The target is an archaeal non-canonical purine NTP pyrophosphatase.

Target sequence: MFHTGRTKIFLVTANKHKMEEMSRIMSEYGFHLEQKALDIPEPDLGTIENVAEHKARHAYEHLQVPVITEDTGVFFDAYNDFPGLFAKRVYLGIGFEGLLALIKAKENRSARFRTAVCYFDGKMAKVFSGELKGTLLDRLVSVAKDRLPYEKIFVPEGHEKALVDLPIEEKNRISHRSEATRKLAEWLLKNQG

Starting minibinder: QPPKTQREAFFAYARRKYGPGINPALDFLYREFVADYGEAEPPSEEDDANFARWFRRVKRGRR

Structure prediction before any mutation:
């Protein structure tokens, strides 16, 4: 049960799907997240971990309350980890048509998601990461679902359905974002108690 | 044959790094690179380092 008596923590994202996934996980540990969208500049920082931390420090300077930020990359093995940290911009720039063209040009369809989450309360920045391996599809599935774009072309390792088609509970059990979020939640419990 | 323009150098770099399968993304990727680094002619010896650095960067939010 979420409890209003705990310290308010903002999850800094405009993405409702990330908010829903991370909030569900955090609630299992008794933490309540509130969503806050901020337009945060992103200098060249090299890794999802560095980006997540930079965003958390910037958001804290603005909000002056504990924050959680997140950054996710999608890494295609056949393209030497492209699109990587650029995944959102690539999707916005070339669409599913362009992504499927990239995928169809290669026989190696192995890929992975990685997420970094960062907690910052003005004193300590703490970063956690999660990973999900799988295989890219050469076709788009479940087009009508209002879900994260790359979930529609990715089949997690050990599964036959695309990530977009898994029940939310199963997705939360295996996802890169859920793995990172659980590590953060477990750390928060230890540091409160 | 060496590239005559920064655009040709960028395309050649991306194809070496990712293979010719990257072609559907090349125009988009080059425009994004130019937005950050500016367009220059002729190509320079620093181009490959700048291309590599740019491909490692994370982009957020703006249209």
């Amino acid at each position: 049960m979420f409890h209003t008596g705990r310290t308010k923590i903002f999850l800094v994202t405009a993405n409702k799907h990330k908010m829903e996934e991370m909030s569900r996980i955090m609630s299992e540990y008794g933490f309540h997240l509130e969503q806050k969208a901020l337009d945060i500049p992103e200098p060249d920082l090299g890794t999802i971990e560095n980006v997540a931390e930079h965003k958390a420090r910037h958001a804290y300077e603005h909000l002056q309350v504990p924050v959680i930020t997140e950054d996710t990359g999608v890494f295609f093995d056949a393209y030497n980890d492209f699109p990587g940290l650029f995944a959102k911009r690539v999707y916005l720039g070339i669409g599913f048509e362009g992504l499927l063209a990239l995928i169809k040009a290669k026989e190696n369809r192995s890929a992975r998601f990685r997420t970094a989450v960062c907690y910052f309360d003005g004193k300590m920045a703490k970063v956690f990461s999660g990973e999900l391996k799988g295989t890219l599809l050469d076709r788009l599935v479940s087009v009508a679902k209002d879900r994260l774009p790359y979930e529609k072309i990715f089949v997690p390792e050990g599964h036959e359905k695309a990530l977009v088609d898994l029940p939310i509970e199963e997705k939360n059990r295996i996802s890169h974002r859920s793995e990172a979020t659980r590590k953060l939640a477990e750390w928060l419990l230890k540091n409160q108690g | 044959q060496p590239p005559k323009t920064q655009r040709e150098a960028f395309f050649a770099y991306a194809r070496r790094k990712y293979g010719p399968g990257i072609n559907p993304a090349l125009d988009f990727l080059y425009r994004e690179f130019v937005a950050d680094y500016g367009e220059a002619e002729p190509p320079s010896e620093e181009d490959d380092a700048n291309f590599a650095r740019w491909f490692r960067r994370v982009k957020r939010g703006r249209r």

Every structure and outcome here is a model's prediction, and none has been checked by experiment.

## Position 24

What happens when binder proline 24 changes to leucine? Predicted binding is weaker. The proline, in helix 2, rests against target Ala101 and Leu102. With leucine, the model cannot place the binder reliably, so the cause is unclear. The starting sequence remains the working design.

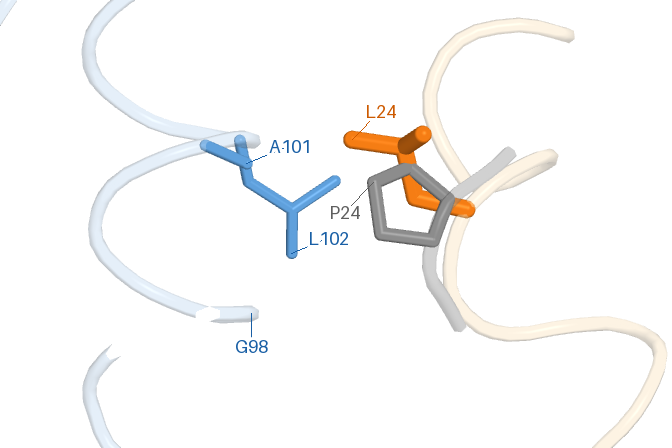
Proline 24 to leucine near target Gly98, Ala101 and Leu102, with the old side chain gray, the new orange and target residues blue. Dashes in these pictures mark polar contacts in a single prediction; a bond that most other predictions lack is treated as absent in the text.

## Position 23

How about asparagine 23 to glutamate? Computed binding goes up sharply, and this becomes the working design. Neither side chain, in helix 2, holds a steady target contact, so the effect seems indirect. The binder shifts: its Lys17 backbone gains a hydrogen bond to target Asn80, Pro20 takes over Tyr18's backbone bond to target Lys106, and Ala25 meets target Phe82.

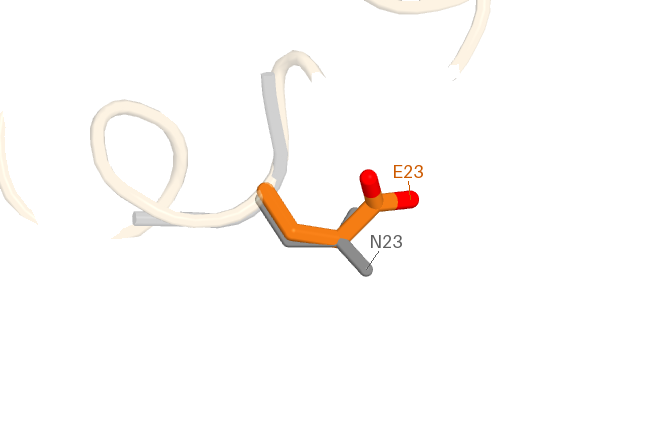
Asparagine 23 to glutamate, with no target residue near enough to show.

## Position 32

Does changing glutamate 32 to tyrosine help? The predicted effect is negative, so glutamate stays. This helix 2 residue forms a salt bridge with target Arg89. Tyrosine lies against the arginine and hydrogen-bonds to it, but lacks the complementary charge, which may explain the loss. The binder also moves, breaking its Gly21 backbone bond to target Tyr79.

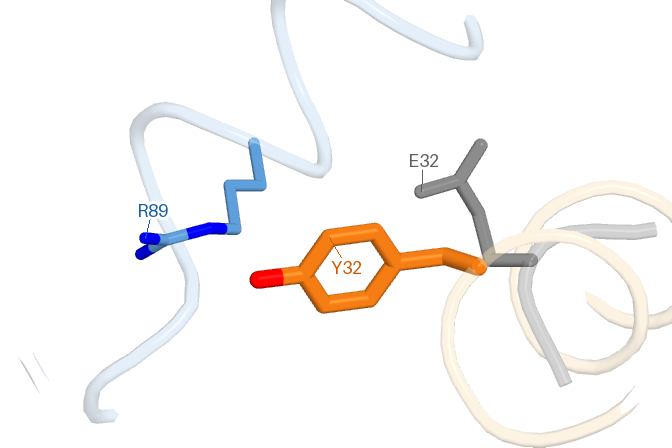
Glutamate 32 to tyrosine beside target Arg89.

## Positions 18, 56 and 63

What comes of tyrosine 18 to phenylalanine, arginine 56 to asparagine and arginine 63 to glutamine together? Predicted binding hardly changes, and none is kept. In helix 1, Phe18 retains target Phe82 but loses Tyr79. Asn56, in helix 3, only grazes target Asp44, where arginine packed, and the terminal residue loses a faint touch on target Arg89. These contacts appear dispensable.

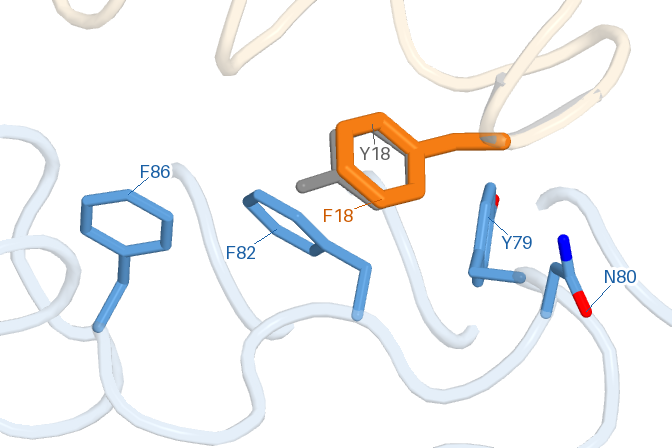
Tyrosine 18 to phenylalanine near target Tyr79, Asn80, Phe82 and Phe86.

## Positions 20, 24 and 25

And proline 20 to isoleucine, proline 24 to methionine and alanine 25 to valine? This variant is predicted to boost binding, and all three enter the working design. Ile20, in a loop, lies against target Tyr79 and Phe82, while Gly19 inherits the backbone bond to target Lys106. In helix 2, Met24 reaches target Ile94, Glu97 and Gly98, and Val25 meets Ile94 and Leu102. The binder resettles, moving its Ile22 from target Tyr79 to Ala101 and Leu102. Better coverage of this hydrophobic surface is a plausible cause, though no single replacement can be credited.

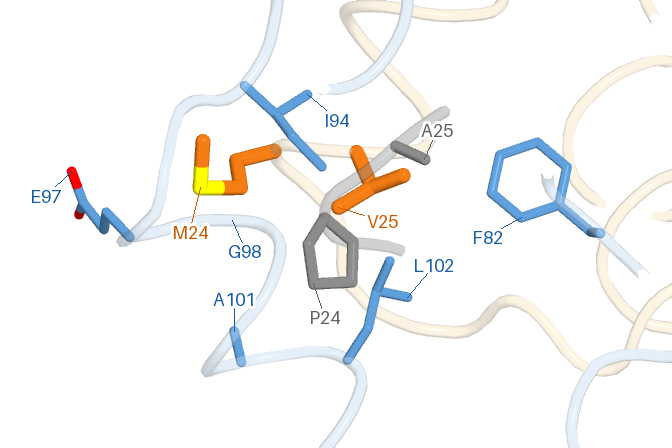
Proline 24 to methionine and alanine 25 to valine among target Phe82, Ile94, Glu97, Gly98, Ala101 and Leu102.

## Position 17

Does lysine 17 to asparagine matter? The predicted effect is neutral, and lysine remains. This helix 1 position bonds to target Asn80 through its backbone, which asparagine does too. The binder shifts, its Tyr18 leaving target Phe82 and its Arg56 leaving target Asp44, at no apparent cost.

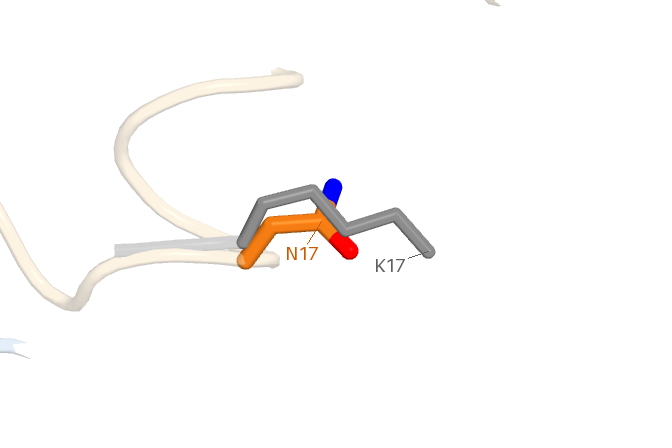
Lysine 17 to asparagine, with no target residue within drawing range.

## Position 59

What does lysine 59 to leucine do? Predicted binding is stronger, and leucine joins the working design. Lysine, in helix 3, only brushes target Leu85 and Phe86. Leucine settles against target Phe82 and Pro83, although binder Tyr18 loses contact with Phe82. A nonpolar side chain probably suits this aromatic ring and proline better than a charged one.

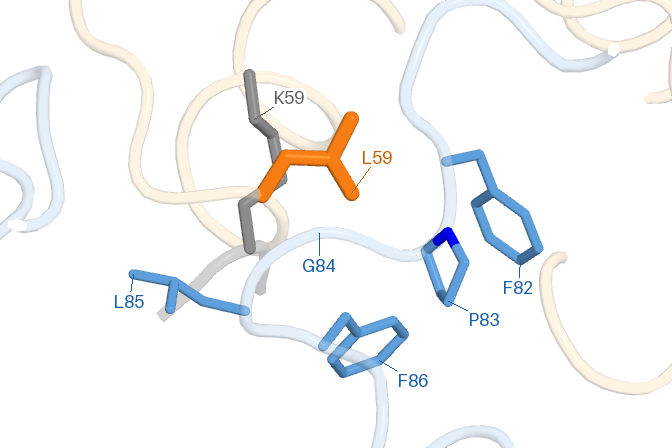
Lysine 59 to leucine along target Phe82 through Phe86.

## Positions 17, 54 and 62

What follows from lysine 17 to serine, tryptophan 54 to phenylalanine and arginine 62 to isoleucine? Computed binding goes down, so the variant is dropped. Ser17 preserves the backbone bond, and Ile62, in the tail, finds target Pro43, Asp44 and Val51. In helix 3, however, the smaller Phe54 loses target Phe86, Arg57 leaves target Asp44, and Leu59 trades target Pro83 for Asp81. These losses may outweigh the gains, but the replacements cannot be judged separately.

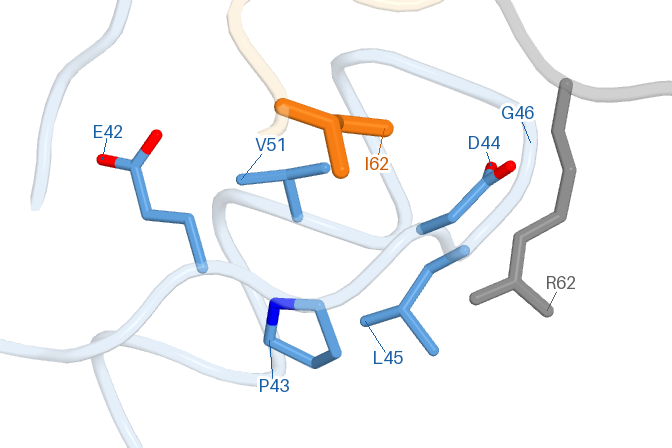
Arginine 62 to isoleucine near target Pro43, Asp44 and Val51, with the old binder laid onto the new pose.

## Positions 25, 58 and 60

How does the binder fare with valine 25 to histidine, valine 58 to leucine and arginine 60 to valine? It is far less likely to bind, by the model, and all three are discarded. Previously, Val25 touched target Ile94 and Leu102, Val58 touched target Phe86, and Arg60 formed a salt bridge with target Glu42. The variant has no trustworthy placement. A bulky, polar histidine may suit the hydrophobic patch poorly, but that is only a guess.

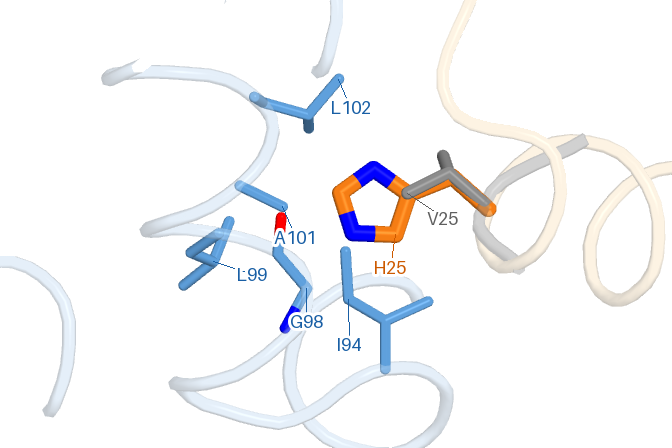
Valine 25 to histidine near target Ile94, Gly98 and Leu102, with the variant laid onto the earlier pose.

## Position 29

What about leucine 29 to phenylalanine? The predicted effect is strongly negative, and leucine stays. From helix 2, it contacts target Phe82 and Phe86. The ring keeps Phe82 but swaps Phe86 for Val90 and Ile94. As the binder shifts, its Met24, Phe28 and Glu32 lose packing against target Ile94, Arg89 and Phe86, respectively. The extra bulk seems to unseat the helix.

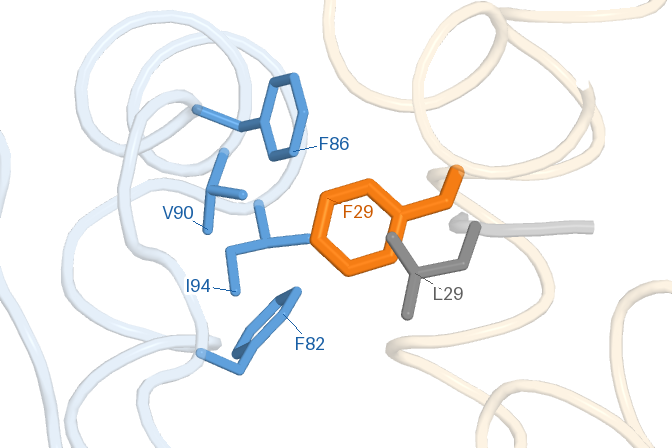
Leucine 29 to phenylalanine among target Phe82, Phe86, Val90 and Ile94.

## Position 60

Does arginine 60 to isoleucine make a difference? Computed binding stays about level, and arginine is retained. In the tail, it packs against target Glu42, Val51 and Leu85, pairs with Glu42's charge and bonds backbone to backbone with Thr47. Isoleucine merely rests on target Gly46 and Thr47. A new hydrogen bond from binder Arg62 to the target's Leu85 backbone may compensate.

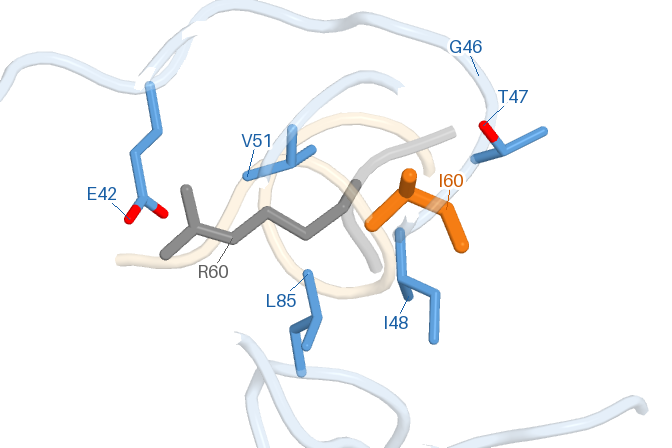
Arginine 60 to isoleucine near target Glu42, Gly46, Thr47, Val51 and Leu85.

## Position 19

What if glycine 19 changes to proline? Predicted binding is much the same, so the working design stands. The loop keeps its backbone bond to target Lys106, and proline adds contact with target Tyr79. The rigid ring appears to be accommodated without benefit.

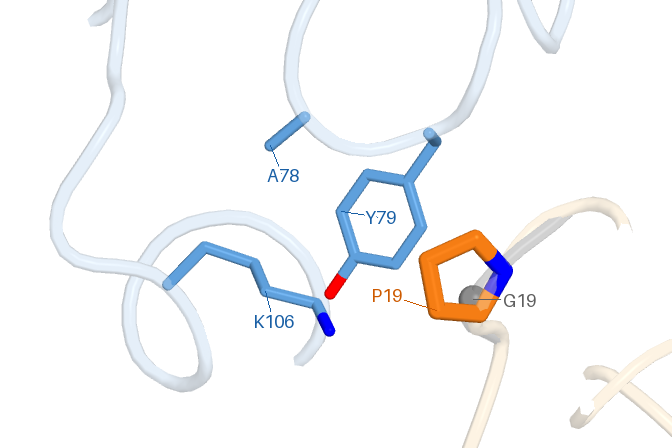
Glycine 19 to proline beside target Ala78, Tyr79 and Lys106.

## Position 17 again

And lysine 17 to glutamine? The model predicts no real change in binding, and glutamine is not adopted. The bond to target Asn80 persists, as with asparagine, again suggesting that the backbone does the work here.

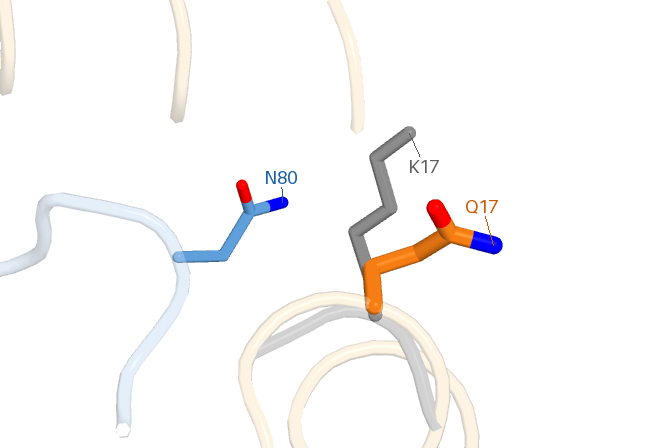
Lysine 17 to glutamine beside target Asn80.

## Positions 17, 22 and 58

What results from lysine 17 to leucine, isoleucine 22 to leucine and valine 58 to tryptophan? The combination is predicted to diminish binding and is set aside. Each position keeps its target partners: Asn80 for Leu17, Ala101 and Leu102 for Leu22, and Phe86 for Trp58. Yet binder Met24 and Val25 both lose target Ile94. Changed side-chain shapes may loosen helix 2, though which is responsible is unknown.

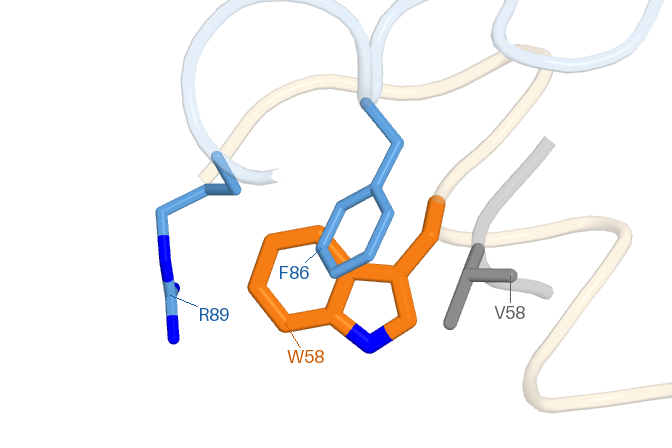
Valine 58 to tryptophan near target Phe86 and Arg89.

## Positions 25, 46 and 59

Where do valine 25 to methionine, glutamate 46 to aspartate and leucine 59 to phenylalanine lead? Predicted binding is much weaker, and none is carried forward. Met25 extends its contacts to target Phe82 and Val90, while position 46, in helix 3, still has no steady partner. Phe59 keeps target Phe82 and exchanges Pro83 for a backbone bond with Leu85. Crowding around Phe82 is possible, but the contacts do not clearly explain so large a drop.

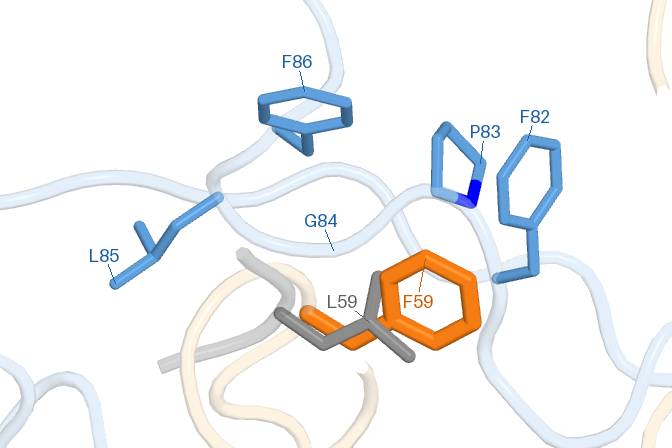
Leucine 59 to phenylalanine along target Phe82 through Phe86.

## Position 60 again

What does arginine 60 to lysine change? The predicted effect is negligible, and arginine stays. Lysine keeps the charge but loses the salt bridge to target Glu42, only skimming Gly46, Thr47, Ile48 and Leu85. As with isoleucine, arginine's contacts seem expendable.

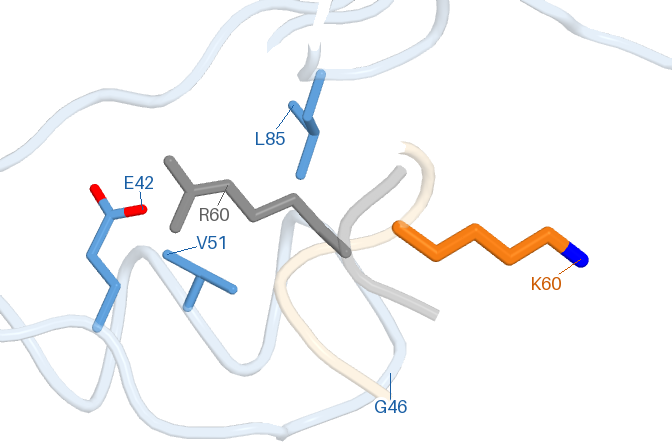
Arginine 60 to lysine near target Glu42, Gly46, Val51 and Leu85.

## What the target wants

The best design carries Ile20, Glu23, Met24, Val25 and Leu59. Its modelled interface is confident, and its predicted binding is far stronger than at the start.

Final sequence: QPPKTQREAFFAYARRKYGIGIEMVLDFLYREFVADYGEAEPPSEEDDANFARWFRRVLRGRR

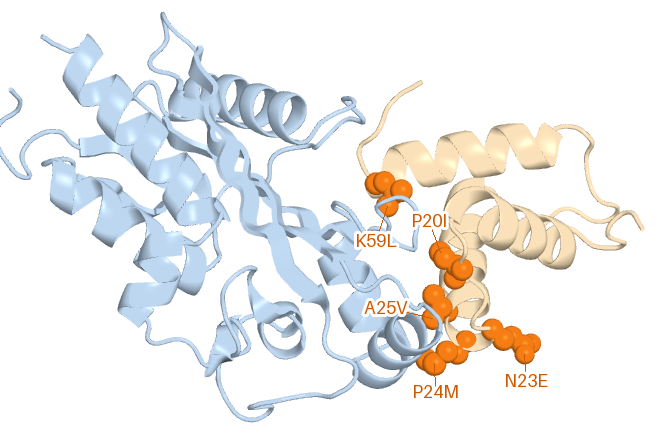
The final complex, with the target pale blue, the binder pale orange and side chains that differ from the start as orange spheres.

The predictions favor closely fitted hydrophobic side chains. Binder Ile22, Met24, Val25 and Phe28 cover the target helices around Val90, Ile94 and Leu102. Binder Ile20, Leu29, Trp54, Val58 and Leu59 cover the target stretch from Tyr79 to Phe86. They also favor glutamate at binder position 32, opposite target Arg89, and at 23, where it seems to act indirectly.

Binder positions 17 and 19 bond through their backbones and tolerate some variation, as does position 60. The model argues against phenylalanine at 29, tyrosine at 32 and leucine alone at 24. Enlarging Val25, Val58 or Leu59, or shrinking Trp54, also looks risky, though those replacements appear only in combinations.